Client: My target is the UPF0248 protein AYL30_005480 from Candidatus Bathyarchaeota, or possibly one domain of it: MPKKPRSREIIEQILWDKRFKAEDYILSYVHRGAVGERRNIPLNRILNVKHSWISFIDEEGVESRIPLHRVVEIRNVKTGRRVWAKASA

The starting antibody Fv is: VH: DVQLVESGGGLVQPGGSLRLSCTVSGISVSSLAITWVRQAPGKGLEYIGYINKRGTTNYADSVKGRFTISKDTSKNTVYLQMNSLRAEDTAVYYCARFGPDYLRLDLWGQGTLVTVSS VL: DIQMTQSPSTLSASVGDRVTITCQSSQNDFGPPRLSWYQQKPGKAPKLLIYWASRLQSGVPSRFSGSGSGTEFTLTISSLQPDDFATYYCAGLFENIRWTFGQGTKLEIK

Where does it sit?

Consultant: The site includes target helix residues Leu15, Trp16 and Glu23, the stretch from Asn44 to Lys50, and an acidic region from Ile57 to Glu63. All structures and binding effects here come from computation rather than experiment. HC and LC mark the antibody's heavy and light chains, each numbered sequentially.

Client: What happens with methionine in place of both HC Phe98 and LC Glu95?

Consultant: Computed binding goes down. HC Phe98 originally rests against target Ile57, while LC Glu95 hydrogen-bonds to target Asn48 and pairs with Arg65. Methionine offers neither a ring nor a charge, but the variant cannot be placed reliably, so the cause is uncertain.

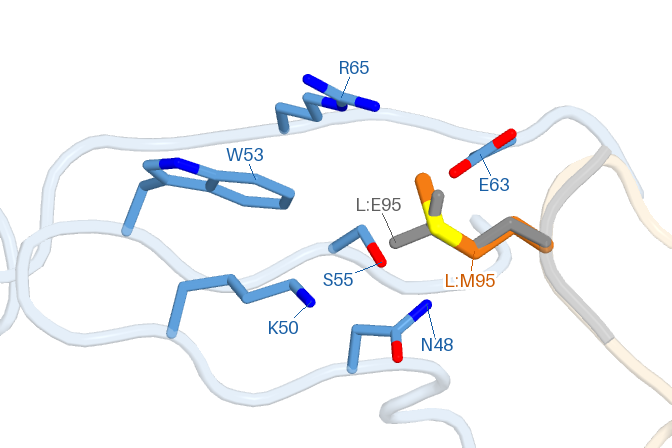
Methionine in place of LC Glu95 near target Asn48 and Arg65, with the old side chain gray, the new one orange and target residues blue. In every panel, a dashed line is a polar contact in that particular model; the text goes by what most predictions agree on, which may be fewer bonds.

Client: And lysine in place of LC Ile97?

Consultant: Predicted affinity decreases sharply. The isoleucine lies against target Ile57 and Glu63. No dependable structure emerges for lysine, but burying a charge beside target Ile57 probably costs more than the nearby glutamate could repay.

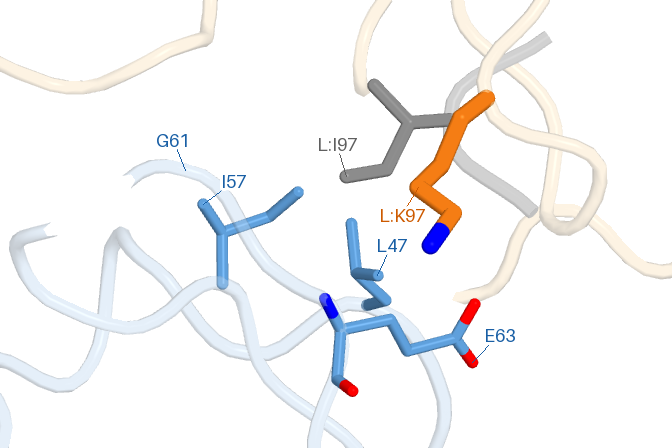
Lysine in place of LC Ile97, with target Ile57 and Glu63.

Client: How about isoleucine in place of HC Leu103, with tryptophan in place of LC Pro33?

Consultant: The modelled interface improves, making this the best design so far. In the first LC loop, proline touches only target Trp16. Tryptophan covers target Leu15 as well and hydrogen-bonds to the backbone of Leu47, while neighbouring LC Arg34 trades a backbone bond with target Asn44 for one with Leu47. HC residue 103 merely loses a faint contact with target Asn44. The large ring on a hydrophobic patch seems the likelier contributor, although the mutations are not separated.

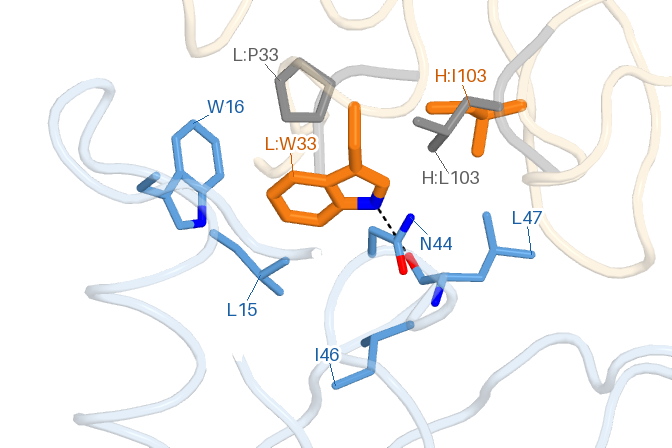
Tryptophan in place of LC Pro33 and isoleucine in place of HC Leu103, with target Leu15, Trp16, Asn44 and Leu47.

Client: Building on that, what about valine in place of LC Arg34 and glutamine in place of LC Glu95?

Consultant: Predicted binding is reduced. Arginine hydrogen-bonds to target Asn48 and the Leu47 backbone, which the short, nonpolar valine side chain cannot do. Glutamine gives up glutamate's contact with target Asn48 and only grazes Glu63. Either loss could matter.

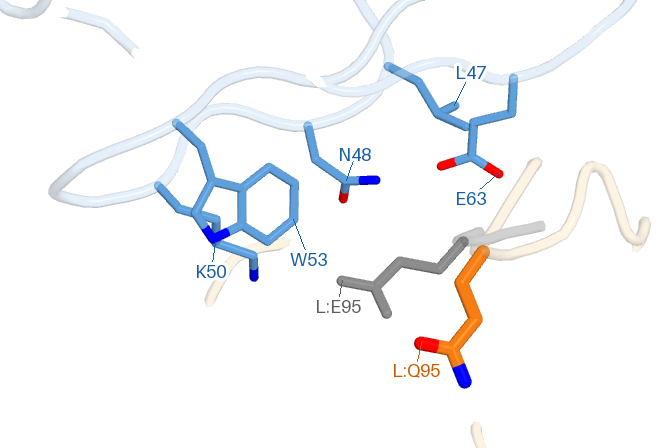
Glutamine in place of LC Glu95, with target Asn48 and Glu63.

Client: What does tyrosine do in place of both HC Asn52 and LC Arg34?

Consultant: Computed binding goes down steeply. HC Asn52 normally hydrogen-bonds to the backbone of target Gly61, and LC Arg34 to target Leu47 and Asn48. Bulky rings may not fit these polar contacts, though the variant has no trustworthy pose to confirm that.

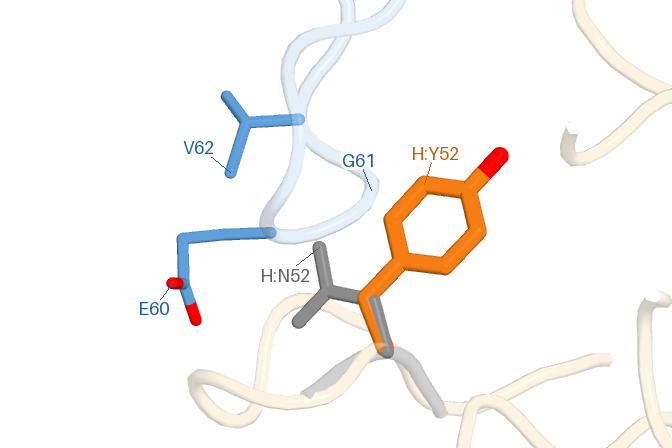
Tyrosine in place of HC Asn52, laid onto the earlier design's pose beside target Glu60, Gly61 and Val62.

Client: And asparagine in place of HC Pro100, with tyrosine in place of LC Ser54?

Consultant: Predicted affinity increases, and both mutations carry forward. Serine hardly reaches target Lys18, whereas tyrosine settles against it, plausibly because an aromatic face suits lysine's long side chain. HC Asn100 brushes target Arg45, where proline has no stable contact. Either mutation may contribute.

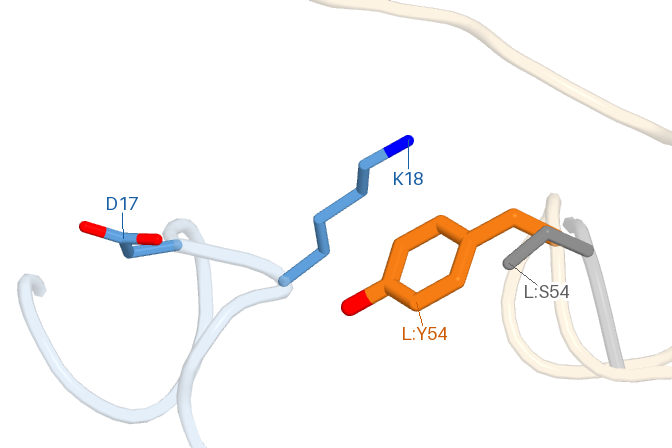
Tyrosine in place of LC Ser54, with target Asp17 and Lys18.

Client: What about aspartate in place of LC Tyr54 and glycine in place of LC Arg55?

Consultant: The predicted effect is strongly negative. The variant removes both the ring against target Lys18 and the arginine that forms a salt bridge with target Glu23. Its placement is unreliable, but a more negative loop may suit that glutamate poorly.

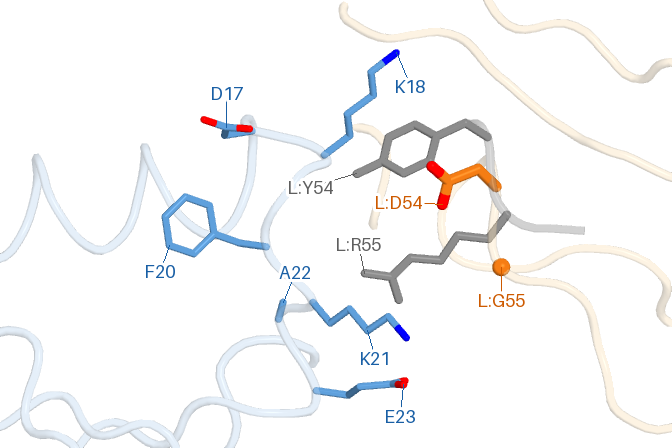
Aspartate in place of LC Tyr54 and glycine in place of LC Arg55, with target Lys18 and Glu23.

Client: How does glutamate fare in place of LC Asp29, with serine in place of LC Asn96?

Consultant: The modelled interface deteriorates. Aspartate forms a salt bridge with target Lys50, while the longer glutamate only skims target Trp16, suggesting that reach matters as well as charge. Serine keeps the bond to target Glu63, which uses the antibody's backbone. Elsewhere, HC Arg54 loses contact with target Glu60.

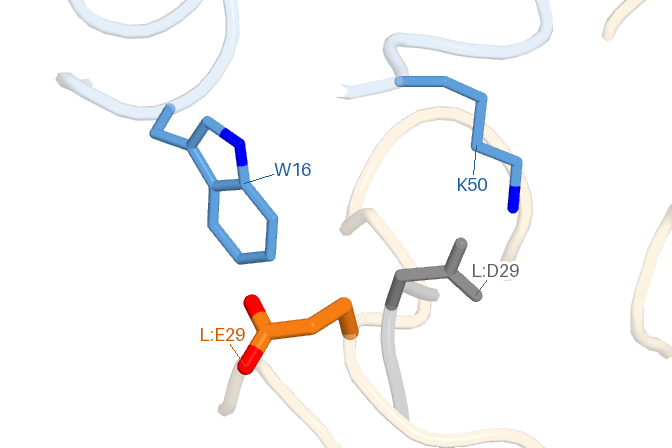
Glutamate in place of LC Asp29, with target Trp16 and Lys50.

Client: Suppose proline returns in place of LC Trp33, and serine in place of LC Tyr54?

Consultant: Predicted affinity decreases. Proline still touches target Trp16 but lacks tryptophan's packing against Leu15 and Leu47 and its bonds to the Ile46 and Leu47 backbones. Serine scarcely meets target Lys18. LC Pro32 takes over some packing, but LC Arg34 loses hydrogen bonds. This supports the two rings as a pair, without ranking them.

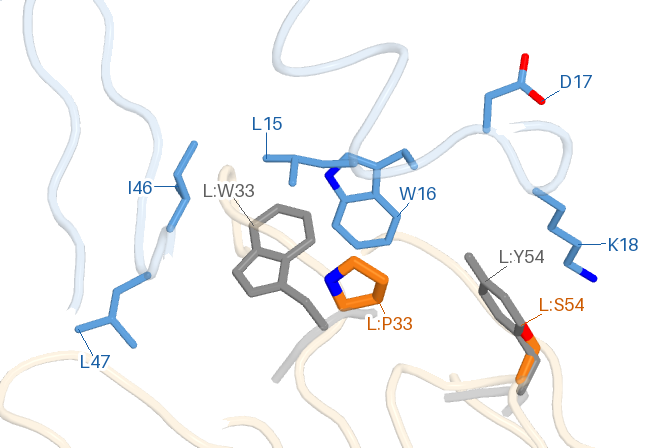
Proline in place of LC Trp33 and serine in place of LC Tyr54, with target Leu15, Trp16, Lys18 and Leu47.

Client: And proline in place of both LC Trp33 and LC Glu95?

Consultant: Computed binding goes down. LC Pro95 preserves the contact with target Asn48, but LC Pro33 again reaches only target Trp16. HC Lys53 also loses bonds to the backbone of target Glu59 and Glu60. The result fits a role for tryptophan, though the second proline may share the cost.

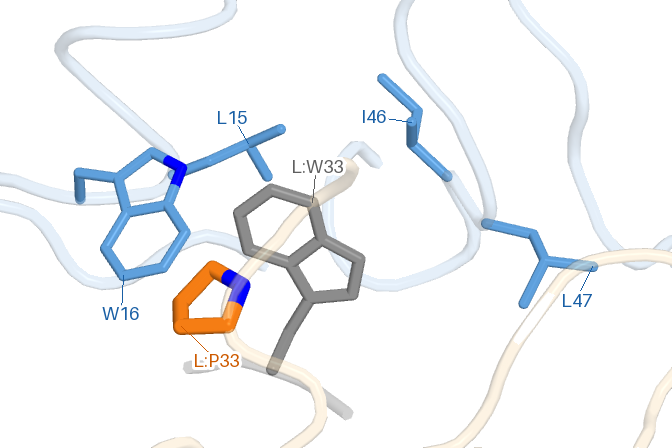
Proline in place of LC Trp33, with target Leu15, Trp16, Ile46 and Leu47.

Client: What comes of asparagine in place of HC Asp101, with serine in place of LC Tyr54?

Consultant: The predicted effect is negative. Aspartate only brushes target Asn44 and Arg45, and asparagine gains a bond from its own backbone to Asn44. However, neighbouring HC Tyr102 leaves target Ile57 and Glu59 for Glu23, and serine gives up the packing against target Lys18. These changes apparently outweigh the new bond.

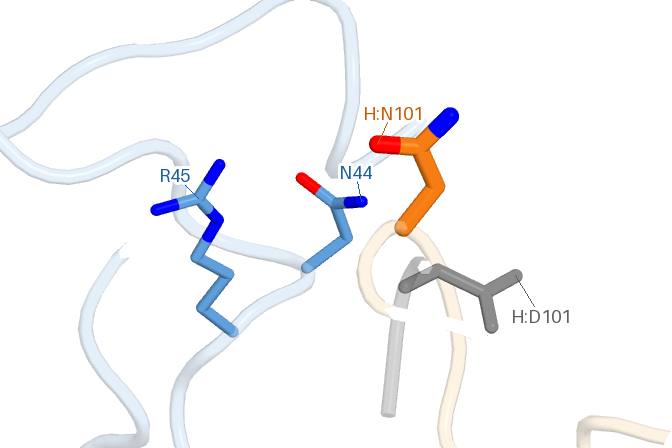
Asparagine in place of HC Asp101, with target Asn44 and Arg45.

Client: What about lysine in place of HC Asn52 and glutamate in place of HC Asp101?

Consultant: Predicted binding is greatly reduced. Lysine lies against target Val62, whereas asparagine sits at Gly61. Glutamate's backbone bonds to target Asn44, and HC Tyr102 shifts just as before. Since both replacements of HC Asp101 accompany that shift, aspartate may help position the third HC loop.

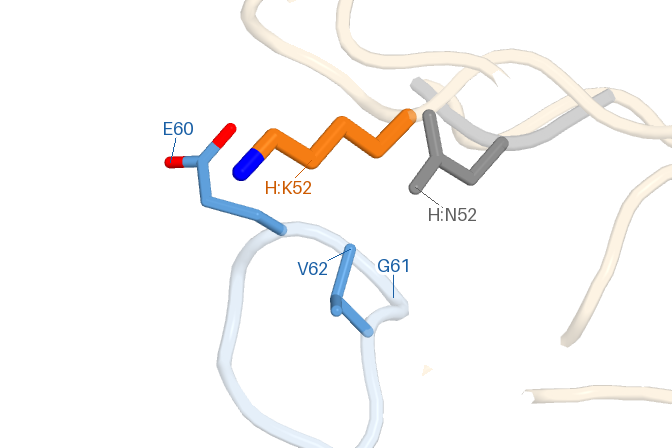
Lysine in place of HC Asn52, with target Glu60, Gly61 and Val62.

Client: And histidine in place of HC Ala33?

Consultant: Computed binding goes up, and this becomes the best design so far. Alanine, in the first HC loop, has no lasting target contact, while histidine just reaches target Gly61. The gain belongs to this single mutation, but so faint a contact does not really explain it.

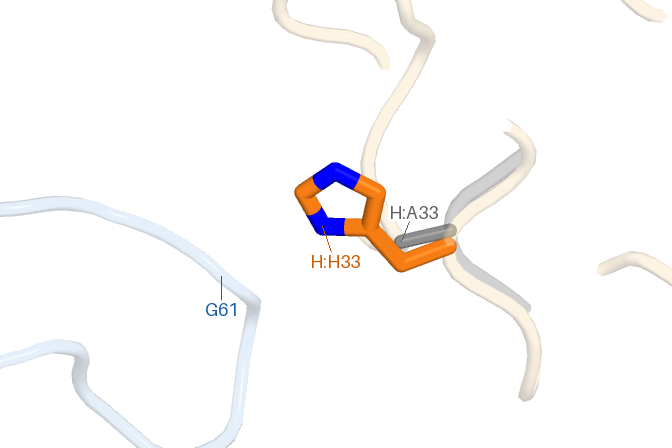
Histidine in place of HC Ala33, with target Gly61.

Client: What does methionine do in place of LC Phe94?

Consultant: Predicted binding is essentially unchanged, so phenylalanine stays. Both side chains only graze target Leu47. The salt bridge from LC Asp29 to target Lys50 and the contact from LC Glu95 to target Asn48 disappear, suggesting neither is indispensable.

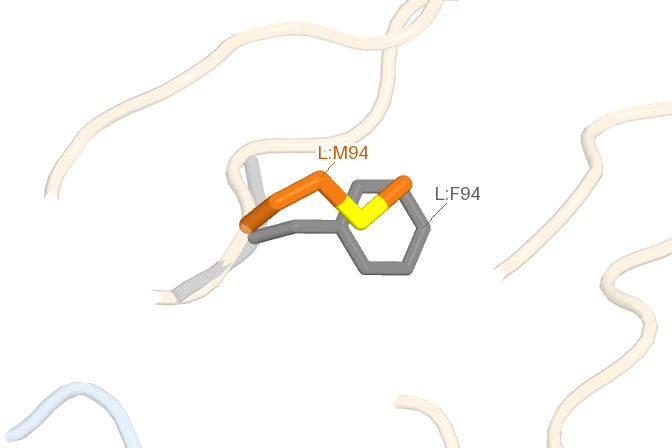
Methionine in place of LC Phe94, with no target residue close enough to draw.

Client: How about aspartate in place of HC Ser31 and methionine in place of HC Ile34?

Consultant: The modelled interface deteriorates. Neither position holds a target contact before or after, so the effect is probably indirect. HC His33 settles against target Gly61, but HC Phe98 loses target Ile57 and HC Tyr102 loses its packing against target Glu59.

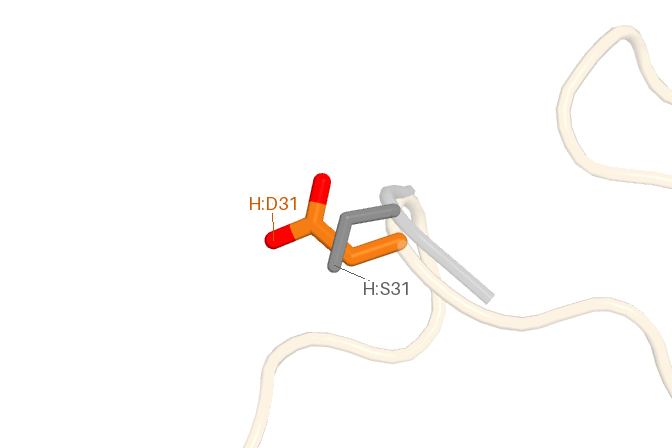
Aspartate in place of HC Ser31, with no target residue near enough to show.

Client: And aspartate in place of HC Ser31, with methionine in place of LC Phe94?

Consultant: The predicted effect is about neutral, and neither mutation is kept. Aspartate makes no stable contact, and the contact losses match those with LC Met94 alone. Since HC Asp31 is tolerated here, HC Met34 is the likelier cause of the previous decline, perhaps through altered packing beneath the loop.

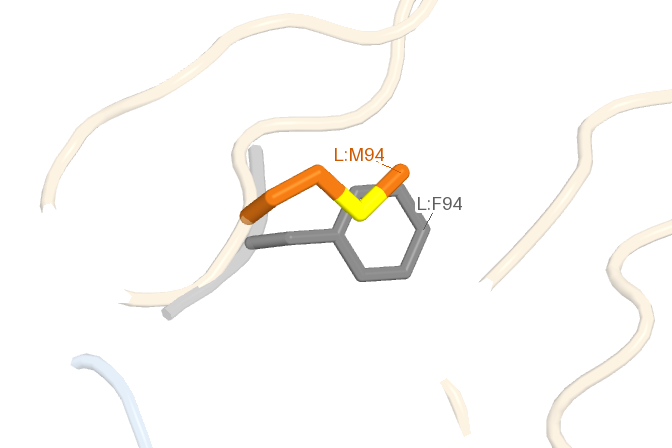
Methionine in place of LC Phe94, with no target residue within drawing range.

Client: What about asparagine in place of HC His33?

Consultant: Predicted affinity decreases, so histidine stays. Asparagine lightly touches target Glu60 and Gly61, much as histidine touches Gly61. Histidine's advantage over both alanine and asparagine may reflect its ring filling space, but the contacts leave this open.

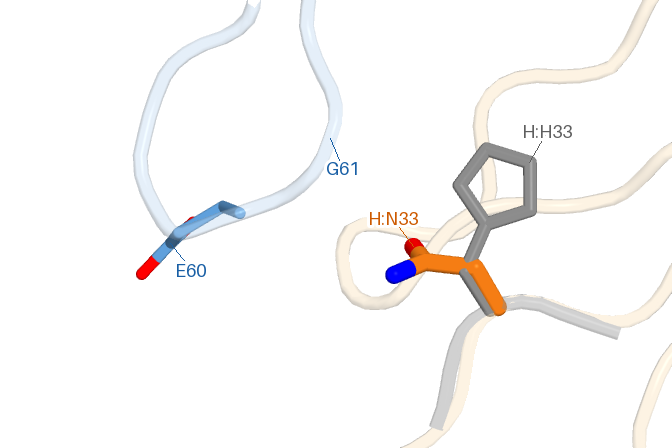
Asparagine in place of HC His33, with target Glu60 and Gly61.

Client: Which design is best overall?

Consultant: The one carrying HC His33, Asn100 and Ile103 with LC Trp33 and Tyr54. Its predicted binding is greatly improved over the start, with moderate confidence in the modelled interface.

Its sequence is: VH: DVQLVESGGGLVQPGGSLRLSCTVSGISVSSLHITWVRQAPGKGLEYIGYINKRGTTNYADSVKGRFTISKDTSKNTVYLQMNSLRAEDTAVYYCARFGNDYIRLDLWGQGTLVTVSS VL: DIQMTQSPSTLSASVGDRVTITCQSSQNDFGPWRLSWYQQKPGKAPKLLIYWAYRLQSGVPSRFSGSGSGTEFTLTISSLQPDDFATYYCAGLFENIRWTFGQGTKLEIK

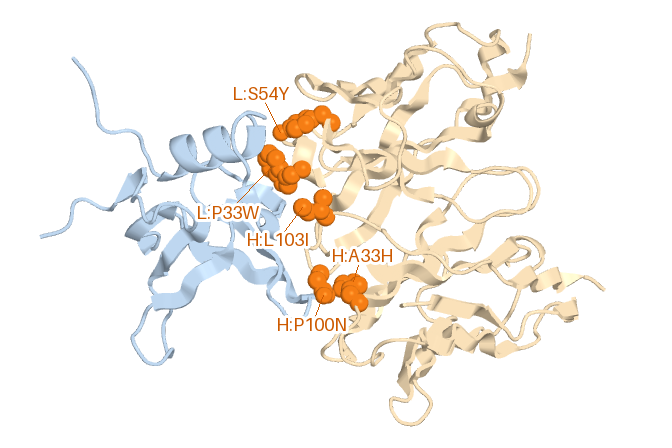
The whole final complex, with the target pale blue, the binder pale orange and side chains that differ from the start as orange spheres.

Client: So what does this target want from a binder?

Consultant: The predictions favor aromatic rings on the light chain: LC Trp33 against target Leu15, Trp16 and Leu47, and LC Tyr54 against target Lys18. Around target Ile57, they favor hydrophobic packing from LC Ile97, HC Phe98 and HC Tyr102. The preferred polar partners are LC Arg34 at target Asn48, LC Arg55 at target Glu23, and compact HC Asn52 at the backbone of target Gly61, with HC His33 nearby.

They disfavor lysine at LC 97, long or bulky residues at HC 52, removing either of those arginines, and disturbing HC Asp101 or Ile34, which may support the loops. Only the preferences for LC Ile97 and HC His33 rest on single mutations; the others are inferred from paired changes.